The target was a bacterial DUF6129 domain-containing protein.

Target sequence: MITTNQVNAIAAEIEALGVDESTISVLRQQYQSIHFTYCMDDDLPNNTPVIEHKDFNLYLVDGREHCLCLTNDYEAATGIVVAEVIAD

Starting nanobody, numbered sequentially along the chain: EVQLQASGGGLVQPGGSLRLSCAASGITVSDAIVSWYRQAPGKQREVVATILGSEPLHYQDSVEGRFTISRDMAKNTVYLQMNSLKPEDTAVYFCNANSFYGGPGRYWGQGTQVTVSS

Here is the predicted structure of the unmutated complex.
């Protein structure tokens, strides 16, 4: 279970720290109950993020019970993908 | 340490088939976002297909219906089955992984050359 307050706080922190590998390490330390990874947003076209930003999108992942799949259900979510957006 | 080993490239005639393999160590492919990218000479690297867990998430429009991304958990390997190959598919193909449970970086395999030529 991930909350909307957590997602908003995480987005604000990524804005402050930047979208890179060191930011993922920081988030993993701060939110030990949430699984984080990073990719390029181009890896995930045609998927609906829960946070849209000019420099990144956030996607929720359900990793419960033999599943690893994108979700928009906050109660099912166990992970977050930080997807870097490269404009232009 | 994470390593990705891409293989399976070669020279093939138009209409032919190849299967690329991306064997992983140091991470589990079912716990990662894994993508195949390709880069033709003088062009930018572009995403071809993406898989999360067992589910394909994306295929580039130009390959949809011809390429299939899949995984084998026992071998910790992601495949790209390429059918109905065309000369425009000629490129170096790379696999990339982003793990939820490993280190935070993107991991790239070495490329494998695919050449489609009559």
């Amino acid at each position: 279970m991930i909350t909307t307050n957590q997602v908003n706080a995480i987005a604000a922190e990524i804005e402050a720290l930047g979208v890179d590998e060191s930011t993922i390490s920081v988030l993993r330390q701060q939110y030990q109950s949430i699984h984080f990874t990073y990719c390029m947003d181009d890896d995930l076209p045609n998927n609906t993020p829960v946070i849209e930003h000019k420099d990144f999108n956030l996607y929720l992942v359900d990793g419960r019970e033999h599943c690893l799949c994108l979700t928009n259900d906050y109660e099912a979510a166990t992970g977050i993908v930080v997807a870097e957006v490269i404009a232009d | 340490e994470v390593q990705l080993q891409a293989s399976g490239g070669g020279l093939v005639q138009p209409g032919g088939s190849l299967r690329l393999s991306c064997a992983a160590s140091g991470i589990t492919v079912s716990d990662a976002i894994v993508s195949w990218y390709r880069q033709a000479p003088g062009k930018q690297r572009e995403v071809v297909a993406t898989i999360l867990g067992s589910e394909p998430l994306h295929y580039q429009d130009s390959v949809e219906g011809r390429f299939t991304i899949s995984r084998d958990m026992a071998k910790n390997t992601v495949y790209l089955q390429m059918n109905s190959l065309k000369p425009e598919d000629t490129a170096v193909y790379f696999c990339n992984a982003n793990s939820f449970y490993g280190g935070p970086g993107r991991y790239w395999g070495q490329g494998t050359q695919v050449t489609v030529s009559s």

None of what follows was measured: structures and binding outcomes alike are computed predictions.

The first round paired two changes in the binder's CDR2, L52T and H58V. L52 had rested against target L68, C69 and L70, and H58 against target P45. Relative to the starting design, the pair was predicted to bind far worse. No reliable pose emerged. Shortening both side chains may have removed needed packing, though neither could be blamed alone. The starting design remained the incumbent.

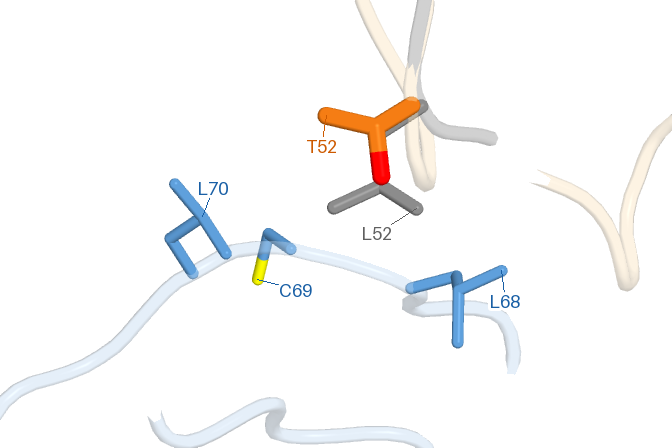
L52T near target L68, C69 and L70, with the variant laid onto the earlier pose; the old side chain is gray, the new one orange and target residues blue. Here and below, any dashes link polar atoms that lie close in one sampled model; only those that persist from model to model count as bonds in the text.

The next round tried H58Y, replacing the histidine beside target P45. With tyrosine in the binder, predicted affinity fell. Y58 still met P45, but the pose shifted: binder Y37 gained hydrogen bonds to the backbone of target D42 and D43, while binder L52 lost target C69 and L70. The larger ring may have displaced CDR2 from that patch. The change was dropped.

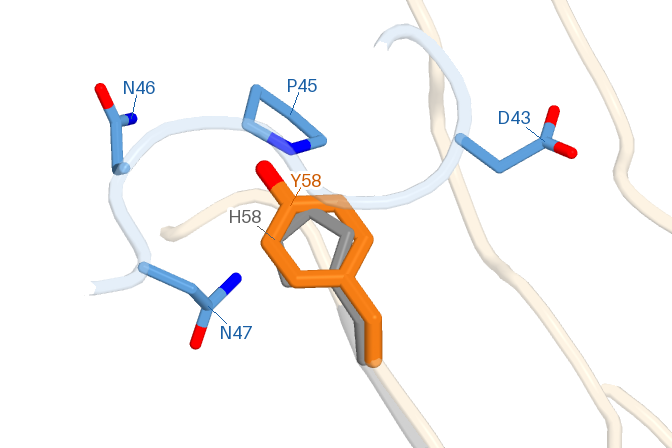
H58Y near target D43, P45, N46 and N47, with the old binder laid onto the new pose.

L52A and G53K came together in CDR2. L52 had covered target L68 through L70, while G53 only grazed L68. Their effect on predicted binding was strongly negative, and the complex could not be modelled with confidence. Losing leucine's greasy surface or crowding the glycine site could each have been responsible. Neither was kept.

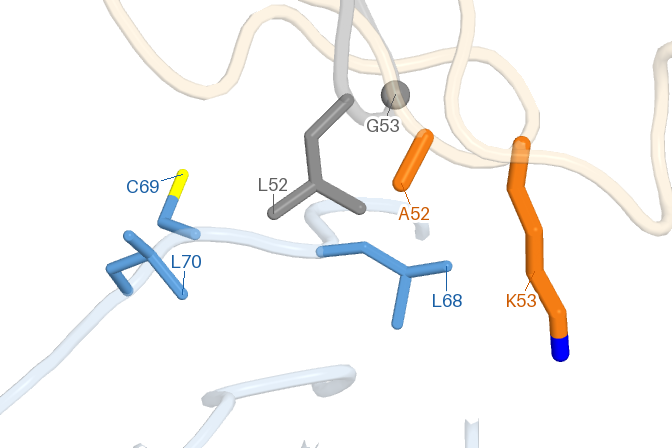
L52A and G53K with target L68, C69 and L70.

In CDR3, P104D replaced a proline that lay against target I24. Relative to the incumbent, the variant was expected to bind worse. The aspartate only brushed target R28, and binder N98 lost target C39, although binder G103 gained a backbone hydrogen bond to R28. A charged group was probably a poor substitute for a nonpolar ring that also stiffened the loop. Proline stayed.

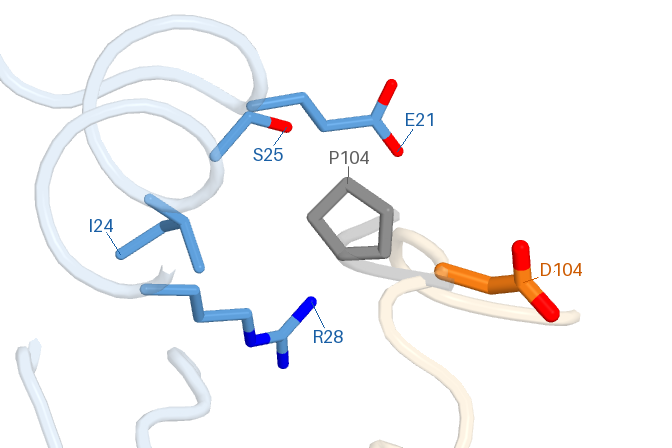
P104D with target E21, I24, S25 and R28.

H58K returned to the CDR2 histidine that touched target P45. When lysine went in, computed affinity rose. K58 lay along target L44 and P45 and hydrogen-bonded to the backbone of target D42, and binder L57 also reached P45. Lysine likely suited the site because its flexible carbon chain could pack while its amine reached a backbone carbonyl. This design became the incumbent.

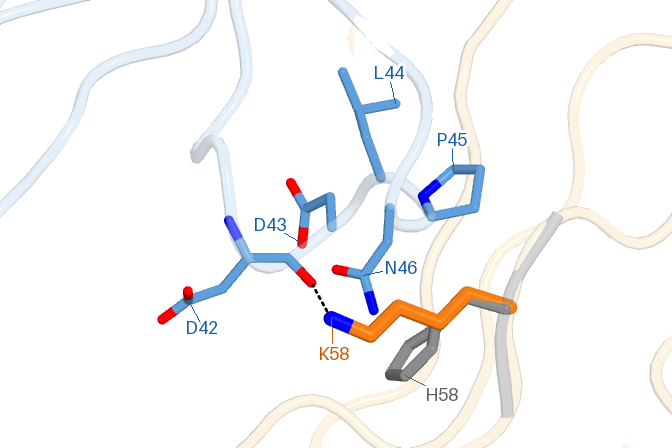
H58K with target D42, D43, L44, P45 and N46.

K58A then cut back that lysine, which had engaged target D42, L44 and P45. The modelled effect on binding was negative. Alanine kept only P45, and binder L57 lost its own contact with that proline. This supported the idea that lysine helped through its reach, beyond simply removing histidine. K58 was retained.

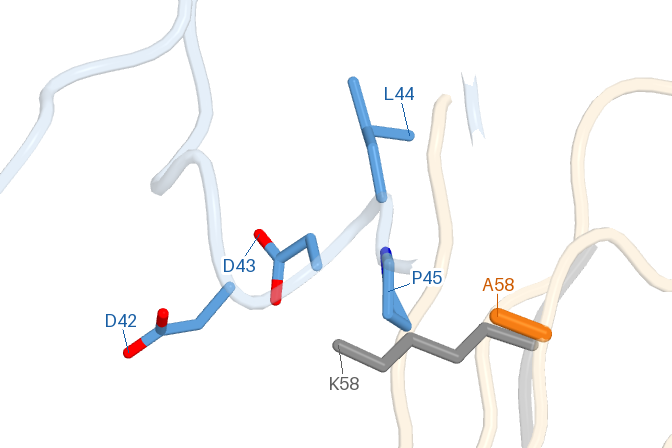
K58A with target D42, D43, L44 and P45.

S35R altered a CDR1 serine that hydrogen-bonded to target D43. Against the incumbent, it was predicted to bind far worse. Arginine formed a salt bridge with D43, but the binder lost packing between its Y37 and target D43, its V47 and target D42, and its K58 and target P45. Charge complementarity apparently could not pay for so much bulk, and the change was discarded.

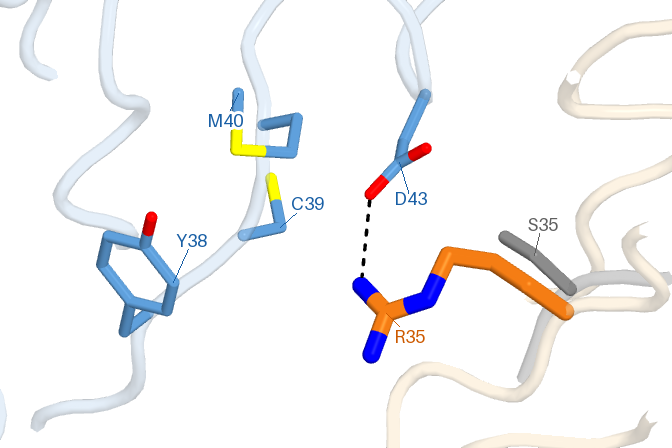
S35R with target Y38, C39, M40 and D43.

Y101I exchanged a CDR3 tyrosine that leaned on target H35. With isoleucine there, predicted affinity held about level. The new side chain made only glancing contact with that histidine, suggesting that the ring's packing had contributed little. The incumbent kept its tyrosine.

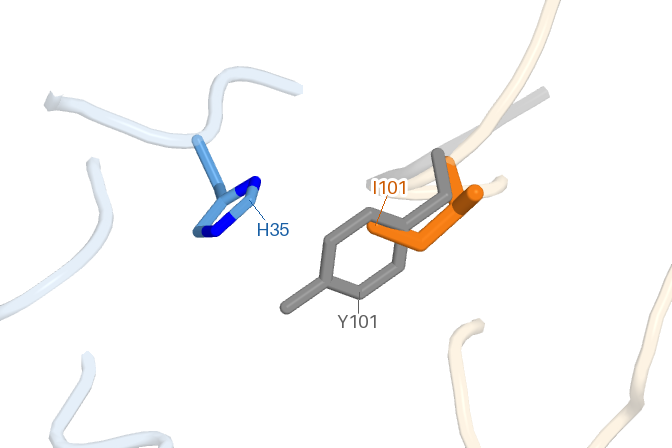
Y101I with target H35.

G53Y placed an aromatic ring at the CDR2 glycine that skimmed target L68. Its effect on computed binding was strongly negative, leaving no trustworthy pose. There may have been no room for a side chain, or the loop may have needed a backbone shape that glycine adopts most easily. G53 remained.

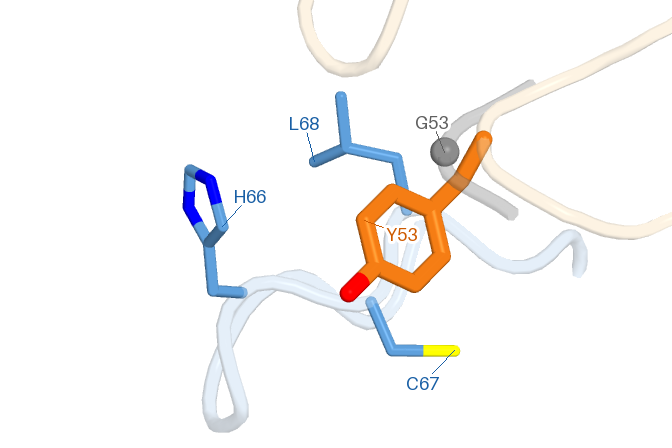
G53Y with target H66, C67 and L68.

I33Q changed a CDR1 isoleucine nestled against target T37, C39 and V81. Compared with the incumbent, the variant was expected to bind far worse, and no dependable complex was obtained. A flexible, polar amide was presumably ill suited to this largely nonpolar patch of strand. The isoleucine was kept.

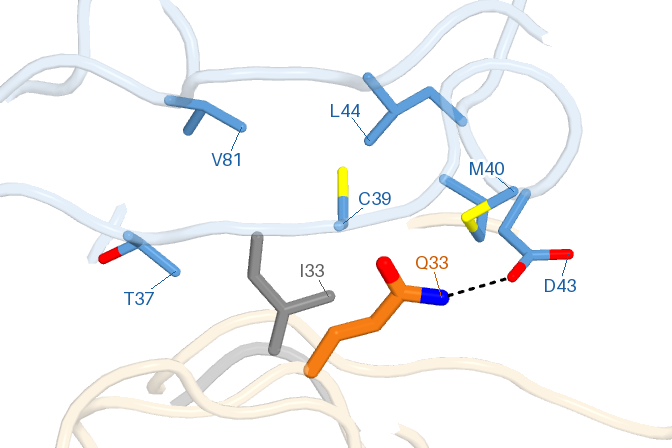
I33Q with target T37, C39, M40, D43, L44 and V81.

F100Y added a hydroxyl to the CDR3 phenylalanine seated among target H35, F36, T37, V61, L68 and V81. With that addition, predicted affinity fell sharply. Tyrosine hydrogen-bonded to target T78 and the backbone of target G79, but lost F36, T37 and V81, while binder P104 left target I24. Accommodating the hydroxyl probably pulled the ring out of its hydrophobic seat, at a cost the new bonds did not repay. F100 stayed.

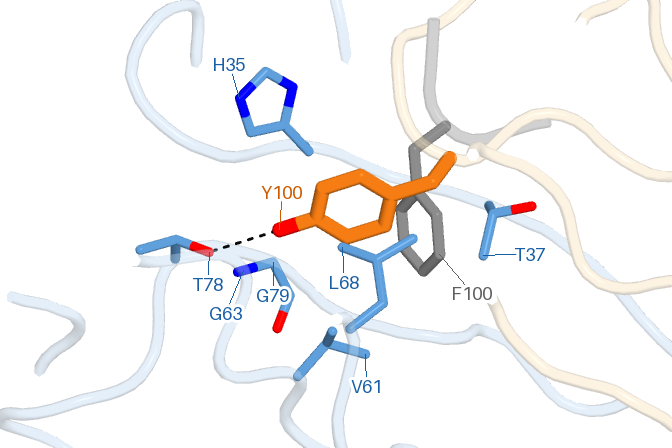
F100Y with target H35, T37, V61, G63, L68, T78 and G79.

Another round combined G53Y with P104E. The glycine had lightly touched target L68, and in the incumbent the proline lay against target E21 and I24. The predicted effect on binding was strongly negative, with no credible pose. Because G53Y had done the same alone, the round revealed little about glutamate. Both changes were dropped.

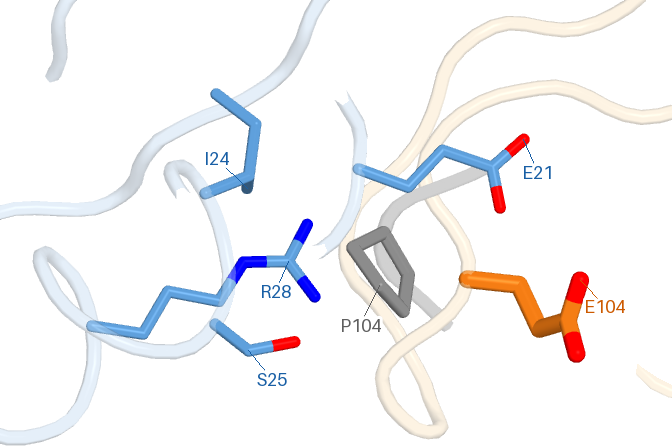
P104E near target E21, I24, S25 and R28, with the variant laid onto the earlier pose.

G102H and R106K were made together in CDR3. The backbone of G102 had hydrogen-bonded to target R28, while R106 had packed against target Y38 and M40 and formed a salt bridge with target D43. Relative to the incumbent, the pair was predicted to bind about the same. H102 merely brushed R28, and K106 retained only Y38. The lost contacts seemed dispensable, although offsetting effects could not be excluded. The incumbent stood.

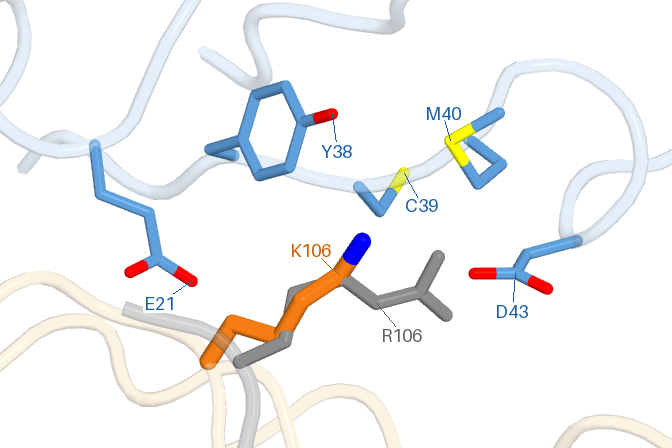
R106K with target E21, Y38, C39, M40 and D43.

S35H revisited the CDR1 serine bonded to target D43. When histidine took its place, modelled affinity dropped steeply. The ring touched D43 without the hydrogen bond, and binder Y37, V47 and T50 lost packing against target D42 or D43. As with arginine, a large side chain seemed to wedge its neighbours away from the acidic pair. The change was not adopted.

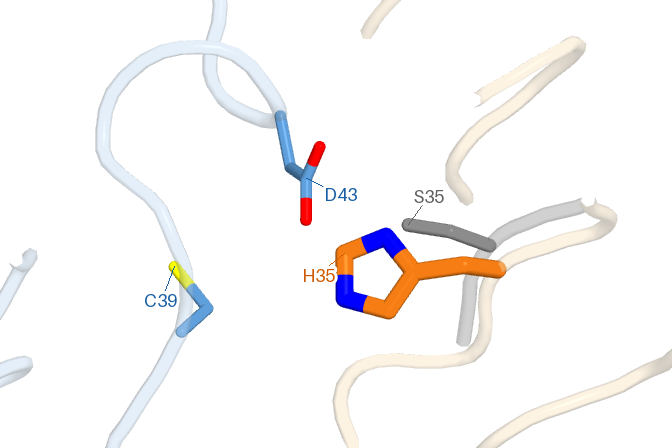
S35H with target C39 and D43.

S35V was paired with E55R. The CDR1 serine had hydrogen-bonded to target D43, whereas E55 in CDR2 had no lasting contact with the target. Their effect on predicted binding was positive. V35 packed against D43, R55 reached target C69, and binder R106 gained a salt bridge with target E84, though contacts with target C39, L44 and L70 thinned. Valine was probably small enough to fit, and swapping glutamate for arginine may have suited an acidic target. The credit could not be divided, and both changes entered the incumbent.

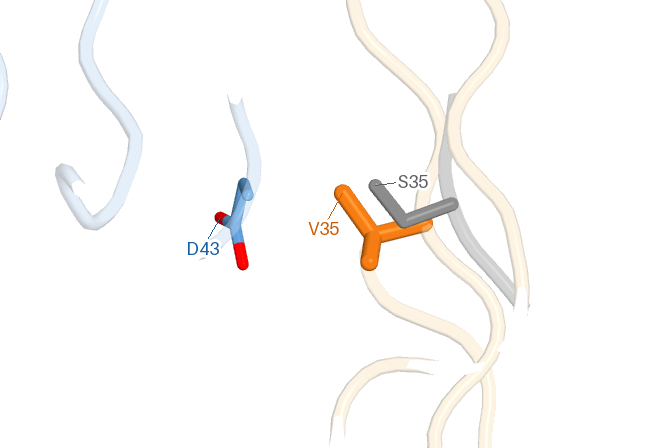
S35V with target D43.

I33T put a smaller residue in place of the CDR1 isoleucine that met target T37, C39 and V81. Relative to the incumbent, it was expected to bind far worse, and the model found no convincing pose. Threonine preserved isoleucine's branching but added a hydroxyl. Together with the glutamine result, this suggested that the site needed nonpolar bulk. I33 stayed.

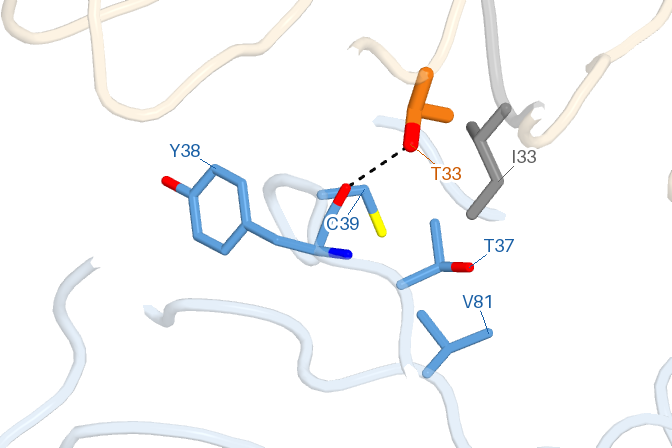
I33T with target T37, Y38, C39 and V81.

G103K changed a CDR3 glycine that had no persistent target contact. With lysine in the binder, predicted affinity rose. K103 made no stable contact either. Binder P104 came to rest on target R28, while the binder lost the contact of I33 with target C39, the bond from S99 to target R28 and the bridge from R106 to target E84. These contacts did not explain the gain; long-range attraction to the acidic target or an altered loop shape might have. The change was kept.

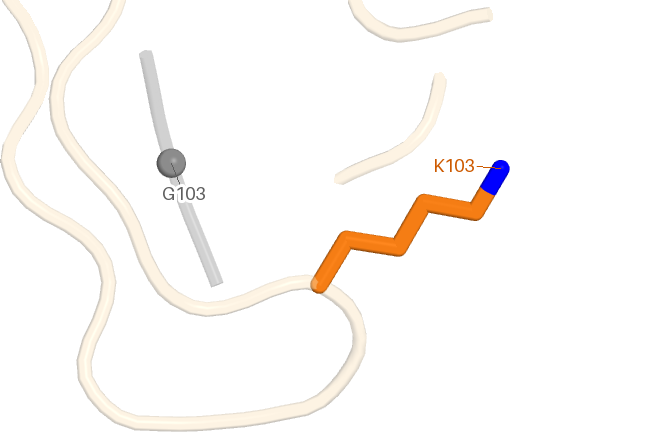
G103K, with the old binder laid onto the new pose and no target residue close enough to be drawn.

The best design overall carried S35V, E55R, H58K and G103K. It had a confidently modelled interface and was predicted to bind far better than the start.

Final sequence: EVQLQASGGGLVQPGGSLRLSCAASGITVSDAIVVWYRQAPGKQREVVATILGSRPLKYQDSVEGRFTISRDMAKNTVYLQMNSLKPEDTAVYFCNANSFYGKPGRYWGQGTQVTVSS

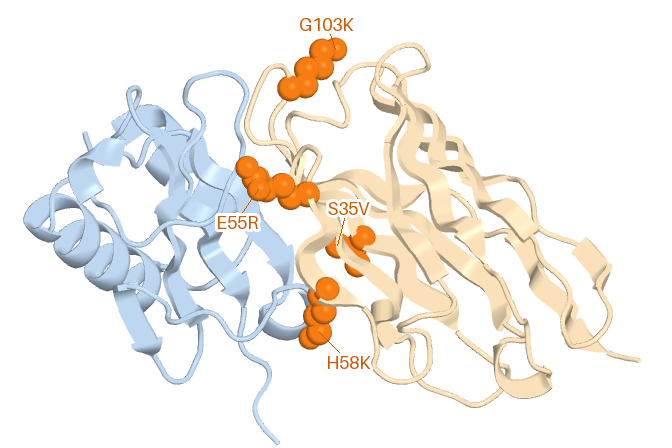
The whole final complex, with the target pale blue, the binder pale orange and side chains that differ from the start as orange spheres.

For this target, the predictions favored a nonpolar core. Binder F100 filled the site around target F36, V61, L68 and V81, where even an added hydroxyl was costly, and binder I33 covered target T37 and V81, where both polar replacements fared badly. Binder L52 lay over target L68 through L70, though it was never changed alone. Beside that core, the backbone of binder N98 and S99 hydrogen-bonded to target T37.

Around target D42 and D43, the predictions favored a small residue at binder position 35, leaving room for binder Y37 and T50 to hydrogen-bond and V47 to pack. Lysine at binder position 58 reached the target backbone and outdid histidine, tyrosine and alanine. Positive charge at the binder's periphery looked welcome at 103 and possibly 55, while 101, and 102 and 106 as a pair, tolerated the substitutions tried. The predictions argued against bulk at binder positions 35 and 53, against aspartate in place of P104, and against gaining a hydrogen bond or salt bridge at the expense of close packing.